Researcher: The target is an actin-related protein 2/3 complex subunit, with this sequence: MAYHSFLLEPISCHSWNKDRTQLAICPNNHEVHIYKKAGEKWNKVHELKEHNGQVTGIDWAPDSNRIVTCGTDRNAYVWTLKGNVWKPTLVILRINRAARCVKWSPKENKFAVGSGSRVISICYFEQENDWWVCKHIKKPIRSTVLSLDWHPNNVLLAAGACDFKCRIFSAYIKEVEERPSPTPWGSKMPFGELMFESSSSCGWVHSICFSESGNRVAWVGHDSTVCLWDANKKTAVASLSVETLPFLAVTFITENSLVAAGHDCYPMLFTYDESQGSLTFGGKLDVPKQSSQRGLTARERFQNLDKKASTETNNVTLETLHKNSISQISVIAGGKAKCTQFCTTGMDGGLSIWDIKSLESALKDLKIK

The starting minibinder is: MFERVRRYHEFVGRKLEEILRMPPEDARSLLRGYREYFEMFLEFYGNDPRIRRLYEEALRRFGR

This is the structural model for those sequences.
């Protein structure tokens, strides 16, 4: 396991290139910084400076090597590497509120942007006119779309929103793709079709993720729940309420296992029992701190000193690798069916790489699968 | 159920107090990172008077 501190600033979003040798990070401002690994060091090699507001989403398309960014300035940009310079192309989203998240489709021929405008912007490139075209999915969205994930069929799109709903829509664009084959979610998938809507829950849906197969969707809510729906089972939503603070991010690491993280500053494992249709807690993913060689960041040292000086009885020093909320998780090796490594970033300005095999060796009670 | 609400209130309050005790540059950075979560808290759980006062003070000092 490894912890990296690039700046003392919170990391609002990150995305990896294909071979995981380069990393795009937003240090909680209007810029995107690209780092390249050189031996054991990370060197900043590019700065993407086009947004006039905070960058809220980054997605690096591995095959086409394009980056899409979105921000509070209500813009999206597609960045293309030309020579040694990343060149931006503005994409008109036709929204009147901040963009919150952005994701390339699996075939990288379109991308989706969630926003406070209560729409999802689906953008595709029109070759004949050499520009990006944007279409909206609007009904029945009633609030900000915080999270998006594409189904492997390149058509279905999961969305988590502040109106408490996990939804799956068709984002089929006939101009750039052929009609999709039937799925357990449904067979007719015209653009904008609502394929699934979760029952009411007591909180905003912060994060949503399809399984690798696309037959399951999981989400986490502001009410500290973890939920899963299996399209093949057509059973009730599997839901587990936990006594932790809310999770902000979730991903599958196998078809039956989820990792979620949030304000408690460590990831937690959850396991789906297919036969019973239920979720159970599978373990806390934490790294022993007793002999850390990385030491503390300057911010962490200063925070600990200040807490101890005059209010020690009221100050709690976190024993976790991350010292502030984890806001994003990415799978970096093995995919969502057999994840071997995943990455977390958070408000402590840190990036952690978690190795599943190392975790299983260090944490004997883990229940993966 | 009330335990999760109480824990979240305590978390938000502690984080705001932490920001108010930090050096200005660190406080501005952390407040910027958490700002949306604080606004979500106030919207979701109503306007808790103590949390509202702490947040307004943090914004006044560090929110620009």
């Amino acid at each position: 396991m490894a912890y990296h501190s690039f700046l003392l600033e919170p990391i609002s979003c990150h995305s990896w290139n294909k071979d995981r040798t380069q990393l795009a990070i937003c240090p909680n401002n209007h810029e995107v910084h690209i780092y390249k690994k050189a031996g054991e060091k990370w060197n900043k090699v590019h700065e993407l400076k086009e947004h006039n507001g905070q960058v809220t989403g980054i997605d690096w398309a591995p095959d086409s090597n394009r980056i899409v960014t979105c921000g509070t300035d209500r813009n999206a940009y597609v960045w293309t590497l030309k020579g040694n310079v990343w060149k931006p192309t503005l994409v008109i989203l036709r929204i009147n509120r901040a963009a919150r998240c952005v994701k390339w489709s699996p075939k990288e021929n379109k991308f989706a942007v969630g926003s406070g405008s209560r729409v999802i912007s689906i953008c595709y490139f029109e070759q004949e006119n050499d520009w990006w075209v944007c279409k909206h999915i609007k009904k029945p969205i009633r609030s900000t779309v915080l999270s998006l994930d594409w189904h492997p069929n390149n058509v279905l799109l999961a969305a988590g929103a502040c109106d408490f709903k996990c939804r799956i829509f068709s984002a089929y664009i006939k101009e750039v793709e052929e009609r999709p084959s039937p799925t357990p979610w449904g067979s007719k998938m015209p653009f904008g079709e609502l394929m699934f809507e979760s029952s009411s829950s007591c909180g905003w849906v912060h994060s949503i993720c399809f399984s690798e197969s696309g037959n399951r969707v999981a989400w986490v809510g502001h009410d500290s729940t973890v939920c899963l729906w299996d399209a093949n089972k057509k059973t009730a939503v599997a839901s587990l309420s936990v006594e932790t603070l809310p999770f902000l991010a979730v991903t599958f690491i196998t078809e039956n296992s989820l990792v979620a993280a949030g304000h408690d500053c460590y990831p937690m494992l959850f396991t789906y029992d297919e036969s019973q249709g239920s979720l159970t807690f599978g373990g806390k993913l934490d790294v022993p701190k007793q002999s850390s060689q990385r030491g503390l960041t300057a911010r962490e040292r200063f925070q600990n000193l200040d807490k101890k000086a005059s209010t020690e009885t009221n100050n709690v020093t976190l024993e976790t690798l991350h010292k502030n909320s984890i806001s994003q998780i990415s799978v970096i090796a093995g995919g969502k069916a057999k994840c071997t490594q995943f990455c977390t970033t958070g408000m402590d300005g840190g990036l952690s790489i978690w190795d599943i095999k190392s975790l299983e060796s260090a944490l004997k009670d883990l229940k993966i699968k | 159920m009330f335990e999760r609400v109480r824990r979240y209130h305590e978390f938000v309050g502690r984080k705001l107090e932490e920001i108010l005790r930090m050096p200005p540059e660190d406080a501005r950075s952390l407040l910027r990172g958490y700002r949306e979560y604080f606004e979500m808290f106030l919207e979701f759980y109503g306007n808790d008077p103590r949390i509202r006062r702490l947040y307004e003070e943090a914004l006044r000092r560090f929110g620009r």

Every structure and binding outcome here is predicted from a modelled interface, not measured.

Is the binder with F11N+E36K+F44M predicted to be weaker or stronger?

Modeller: Much weaker, with no reliable placement on the target. In the starting binder, Phe11 rests against target Leu245 and His263, Phe44 lies against target Phe164 and Trp204, and Glu36 forms a salt bridge with target Arg100. Losing both rings while setting a positive charge near that arginine probably costs too much.

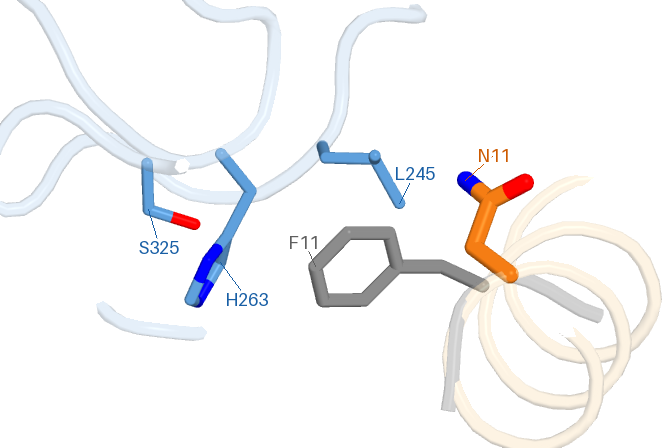
F11N laid onto the earlier pose near target Leu245 and His263, with the old side chain gray, the new one orange and target residues blue. The close-ups each come from a single predicted structure, whose polar contacts are dashed; some don't hold up in repeat predictions, and the text doesn't count them.

Researcher: Is binding predicted to be better with R4S+F11E+Y45F?

Modeller: No, far worse, and the pose is uncertain. Binder Arg4 hydrogen-bonds to the backbone of target Asp223, which serine may be too short to reach. Glu11 would bring a charge to a site that held a hydrophobic ring. Binder Tyr45 only grazes target His222 to begin with.

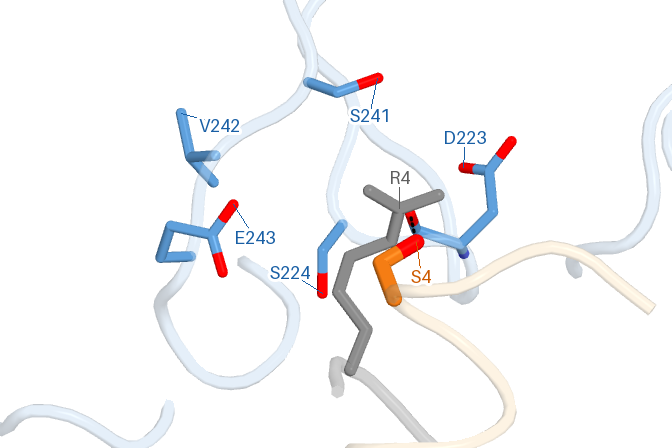
R4S near target Asp223, Ser224 and Glu243.

Researcher: Tell me whether L30N+E43N+F44W gains or loses predicted affinity.

Modeller: It loses affinity. Binder Trp44 keeps the contact with target Phe164 but not Trp204, so the larger ring may fit poorly. Binder Asn30 hydrogen-bonds to target Arg299, where leucine had little contact, and position 43 has no stable partner either way.

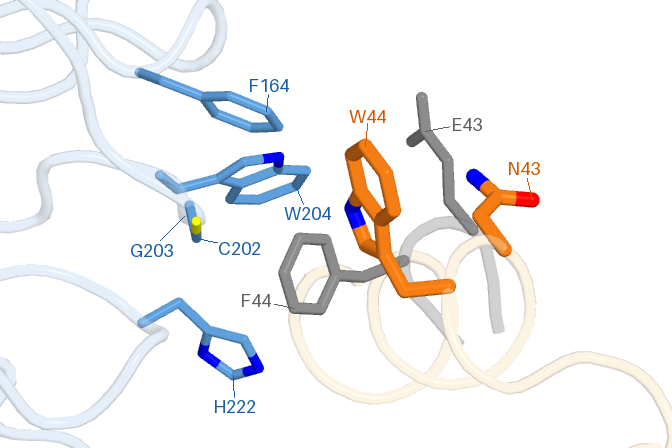
F44W and E43N near target Phe164 and Trp204.

Researcher: Would F11Y+E18R+R21V strengthen the modelled grip?

Modeller: No, it weakens it. Binder Tyr11 retains the packing and adds a hydrogen bond to target His263, but the pose shifts and binder Tyr37 loses target Leu248. Positions 18 and 21 make no lasting contact. An added hydrogen bond need not improve the whole interface.

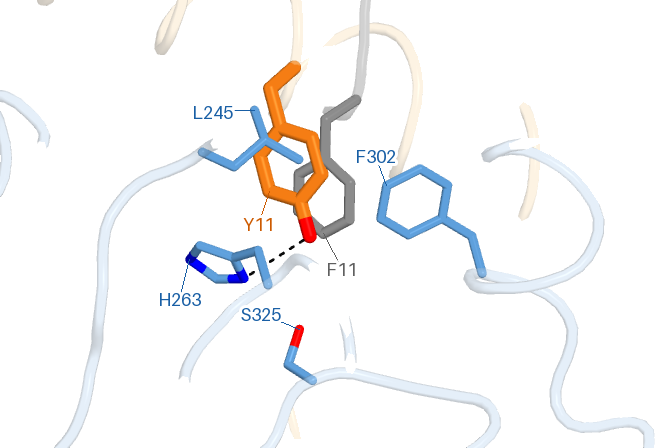
F11Y near target Leu245 and His263.

Researcher: Which word fits the predicted binding of R7I+S29L+R32I, stronger or weaker?

Modeller: Weaker by far, with no dependable pose. Binder Arg7 hydrogen-bonds to the backbone of target Glu243. Binder Ser29 hydrogen-bonds to target Glu9, while Arg32 forms a salt bridge with that glutamate and bonds to the target's Asn28 backbone. Hydrocarbon side chains can supply none of these links, which likely explains the loss.

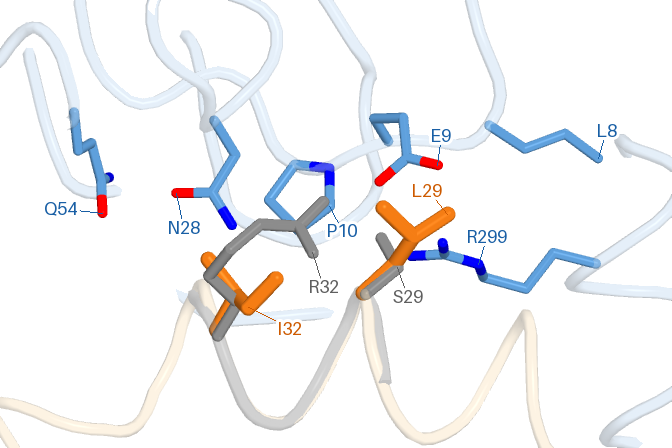
R32I and S29L laid onto the earlier pose near target Glu9 and Asn28.

Researcher: Is Y34L+E36I+F44M a stronger or weaker predicted binder than the running best?

Modeller: Much weaker, and the pose moves. Binder Tyr34 hydrogen-bonds to target Asn324 and Ser325 and packs against them and Met347, whereas leucine holds no steady contact. Binder Ile36 touches target Arg100 without the salt bridge, and Met44 keeps target Trp204 but loses Phe164.

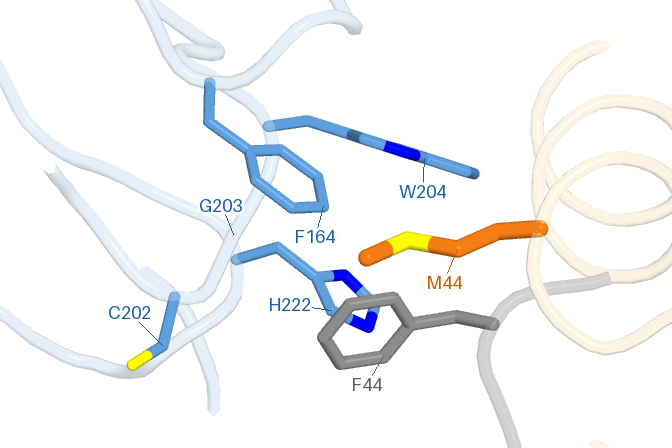
F44M near target Phe164 and Trp204.

Researcher: Weaker or stronger in the prediction: S29D+L30V+F44I?

Modeller: Far weaker, with no convincing pose. Binder Asp29 would put a negative charge beside target Glu9, and Ile44 lacks a flat ring for the target's aromatic pair. Either could hurt, while the binder's original Leu30 has little contact to lose.

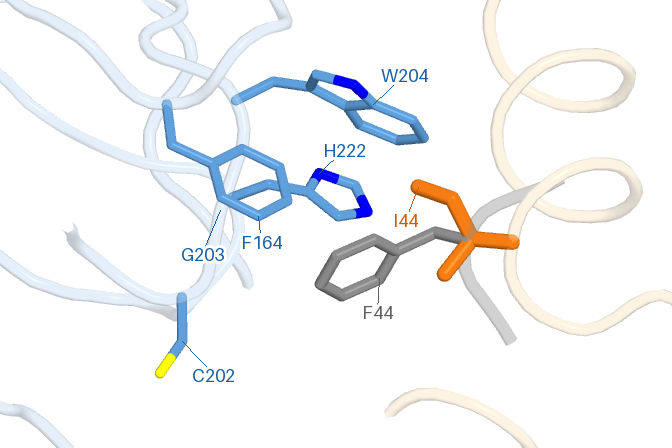
F44I laid onto the earlier pose near target Phe164 and Trp204.

Researcher: Does the modelled binder bind better with R14A+G33A+F44Y?

Modeller: Yes, better, and this becomes the running best. In the binder's second helix, Gly33 only brushed the target, while Ala33 packs against target Pro10. Its methyl may fill a small gap and steady the helix. Binder Tyr44 keeps target Phe164 and trades Trp204 for His222, and Ser29 gains a backbone hydrogen bond to target Asn28. Position 14 has no regular contact. The credit belongs to the set.

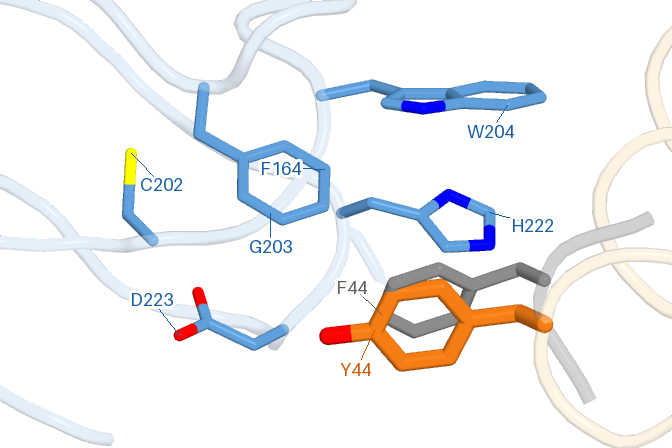
F44Y near target Phe164, Trp204 and His222.

Researcher: Does E3L+L30V+R32Y gain or lose predicted affinity?

Modeller: It loses a great deal, and the pose shifts. Binder Tyr32 lies against target Gln54 but gives up arginine's hydrogen bond to the target's Asn28 backbone. Positions 3 and 30 lose only marginal contacts, so I suspect the arginine matters most.

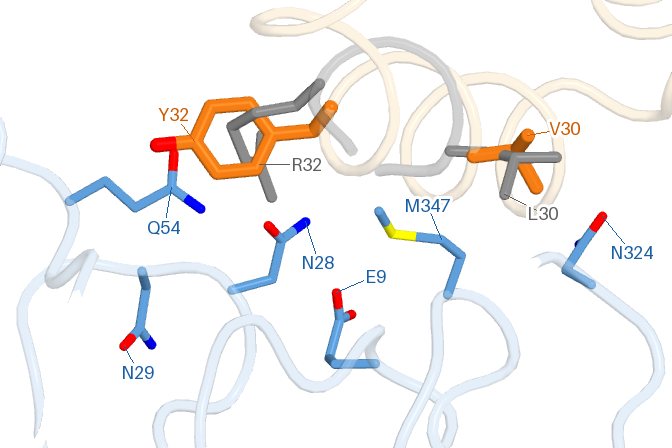
R32Y and L30V near target Asn28, Gln54 and Met347.

Researcher: Would L30K+A33T+Y37L be expected to strengthen the grip?

Modeller: No, it weakens it sharply, leaving no trustworthy pose. Branched Thr33 may crowd target Pro10, and Leu37 replaces a ring that packs against target Leu248, His263 and Met347. Lys30 adds charge at the interface's edge. Their effects cannot be separated.

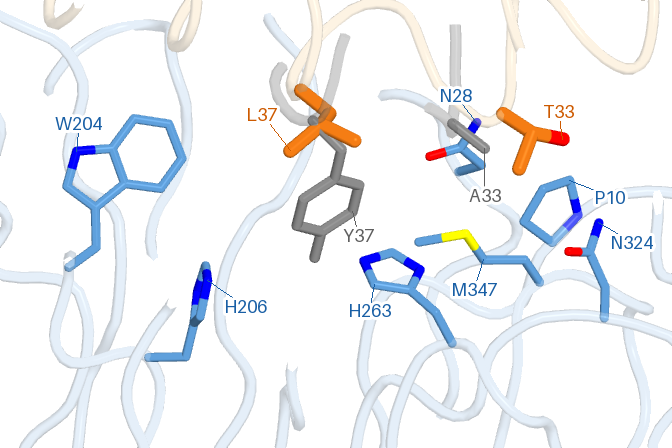
A33T and Y37L near target Pro10, His263 and Met347.

Researcher: Stronger or weaker for the predicted binding of F2S+D26Q+Y37T?

Modeller: Stronger, making it the new running best. Binder Thr37 keeps only target His263 of tyrosine's partners, but Ala33 now also reaches target Met347. Perhaps the smaller residue lets the helix settle closer, although positions 2 and 26 could contribute without steady contacts. The large ring at 37 is dispensable in this combination.

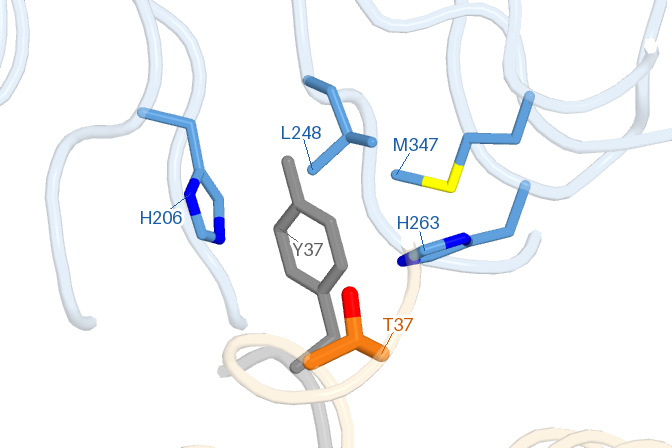
Y37T near target Leu248, His263 and Met347.

Researcher: Against that running best, is E10A+L31F+M40N predicted to be stronger or weaker?

Modeller: Stronger, so these mutations are carried forward too. Binder Met40 packed against target Trp204 and His206. Asn40 packs against Trp204 and His222 and hydrogen-bonds to the latter, suggesting that a short amide suits this partly polar spot. Binder Tyr34 gains target His263, though Glu43 loses target Trp204 and Tyr44 loses target His222. Positions 10 and 31 have no consistent target partner.

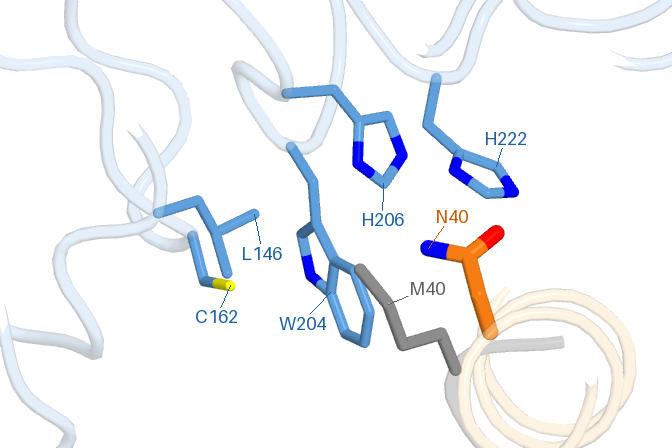
M40N near target Trp204, His206 and His222.

Researcher: Is the binder with N40M+F41L+I51V modelled as weaker or stronger?

Modeller: Weaker. Binder Met40 touches target Trp204 and His222 without the hydrogen bond, and Tyr44 loses its contact with Trp204. That supports asparagine at 40, but the mutations at 41 and 51, which lack steady target contacts, might affect the binder's own packing.

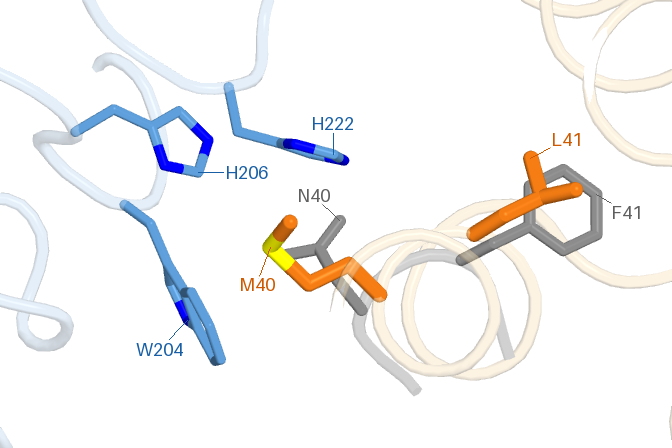
N40M and F41L near target Trp204 and His222.

Researcher: Does R6W+N40Q+Y45K give better predicted binding?

Modeller: No, worse. Binder Gln40 keeps target Trp204 but loses His222, so the longer amide may be misplaced. Trp6 and Lys45 find no stable partners. Binder Tyr44 gains target His222 and a hydrogen bond to Asp223, and Tyr34 gains packing with target Asn324. However, binder Arg4, Ser29 and Tyr34 lose contacts with target Ser224, Asn28 and His263, respectively.

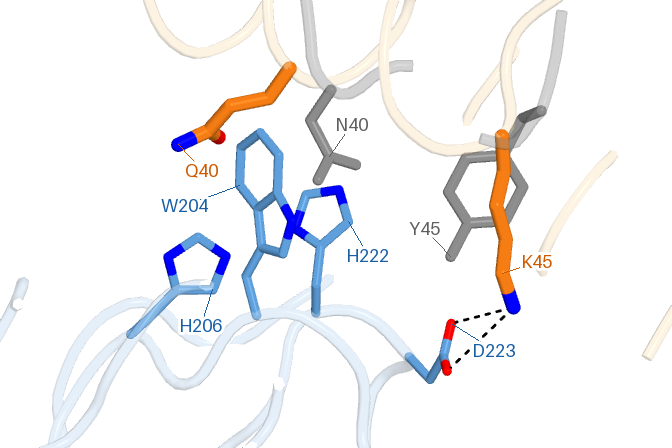
N40Q and Y45K near target Trp204, His222 and Asp223.

Researcher: Tell me whether Y8H+K15Y+S29T is predicted to gain or lose affinity.

Modeller: It loses heavily and adopts a different pose. Binder Tyr8 hydrogen-bonded to target His222 and packed against it, Leu245 and Pro246, whereas His8 sits by target Asp163 and Phe164. Binder position 15 swaps a hydrogen bond to target Asn324 for packing on Trp204 and His222. Position 29 swaps hydrogen bonds to target Glu9 and Asn28 for packing on Pro10 and Met347. The old links probably helped fix the orientation.

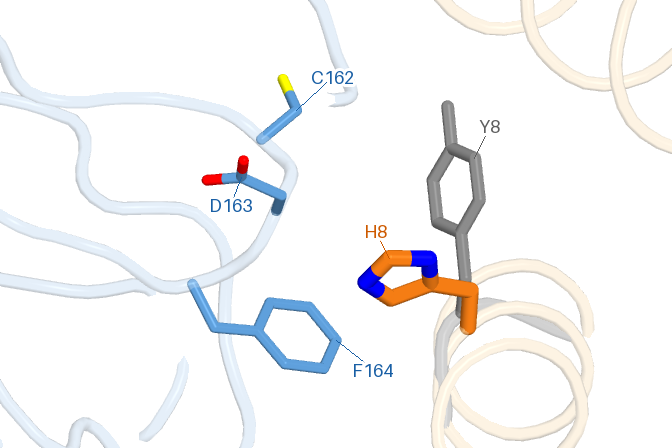
Y8H near target Asp163 and Phe164, with the old binder laid onto the new pose.

Researcher: Which design is best overall?

Modeller: The one combining R14A+G33A+F44Y, F2S+D26Q+Y37T and E10A+L31F+M40N. It is predicted to bind far better than the start, with a confidently modelled interface: MSERVRRYHAFVGAKLEEILRMPPEQARSLFRAYRETFENFLEYYGNDPRIRRLYEEALRRFGR

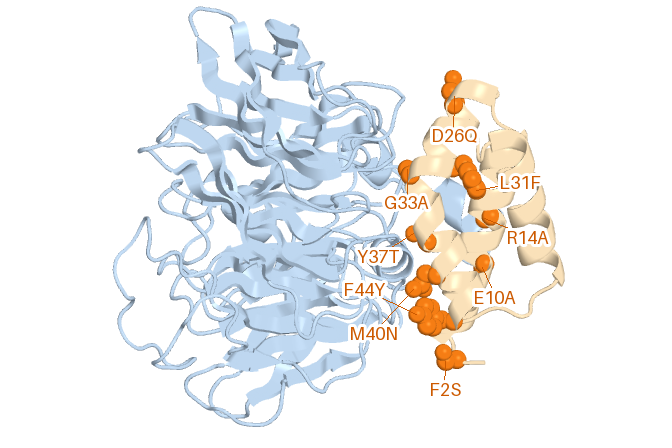
The final complex, with the target pale blue, the binder pale orange and side chains that differ from the start as orange spheres.

Researcher: What does this target want from a binder?

Modeller: The predictions favor two helices with aromatic packing and well-placed polar links, though no trial isolates a single mutation. On the binder's first helix, Tyr8 and Phe11 cover the target's surface around His222, Leu245 and His263. Arg4 and Arg7 reach the target backbone at Asp223 and Glu243, and Lys15 bonds to target Asn324.

On the second helix, they favor Ser29 and Arg32 by target Glu9 and Asn28, Tyr34 at target Asn324 and Ser325, and acidic Glu36 opposite target Arg100. Compact residues suit the middle: Ala33 at target Pro10, Thr37 at target His263 and Asn40 at target His222. A tyrosine-sized ring at 44 suits target Phe164 and Trp204.

They disfavor designs that replace the polar links with hydrophobic groups, put like charges near target Glu9 or Arg100, remove the rings at 8, 11, 34 or 44, or enlarge the favored residues at 33, 40 or 44.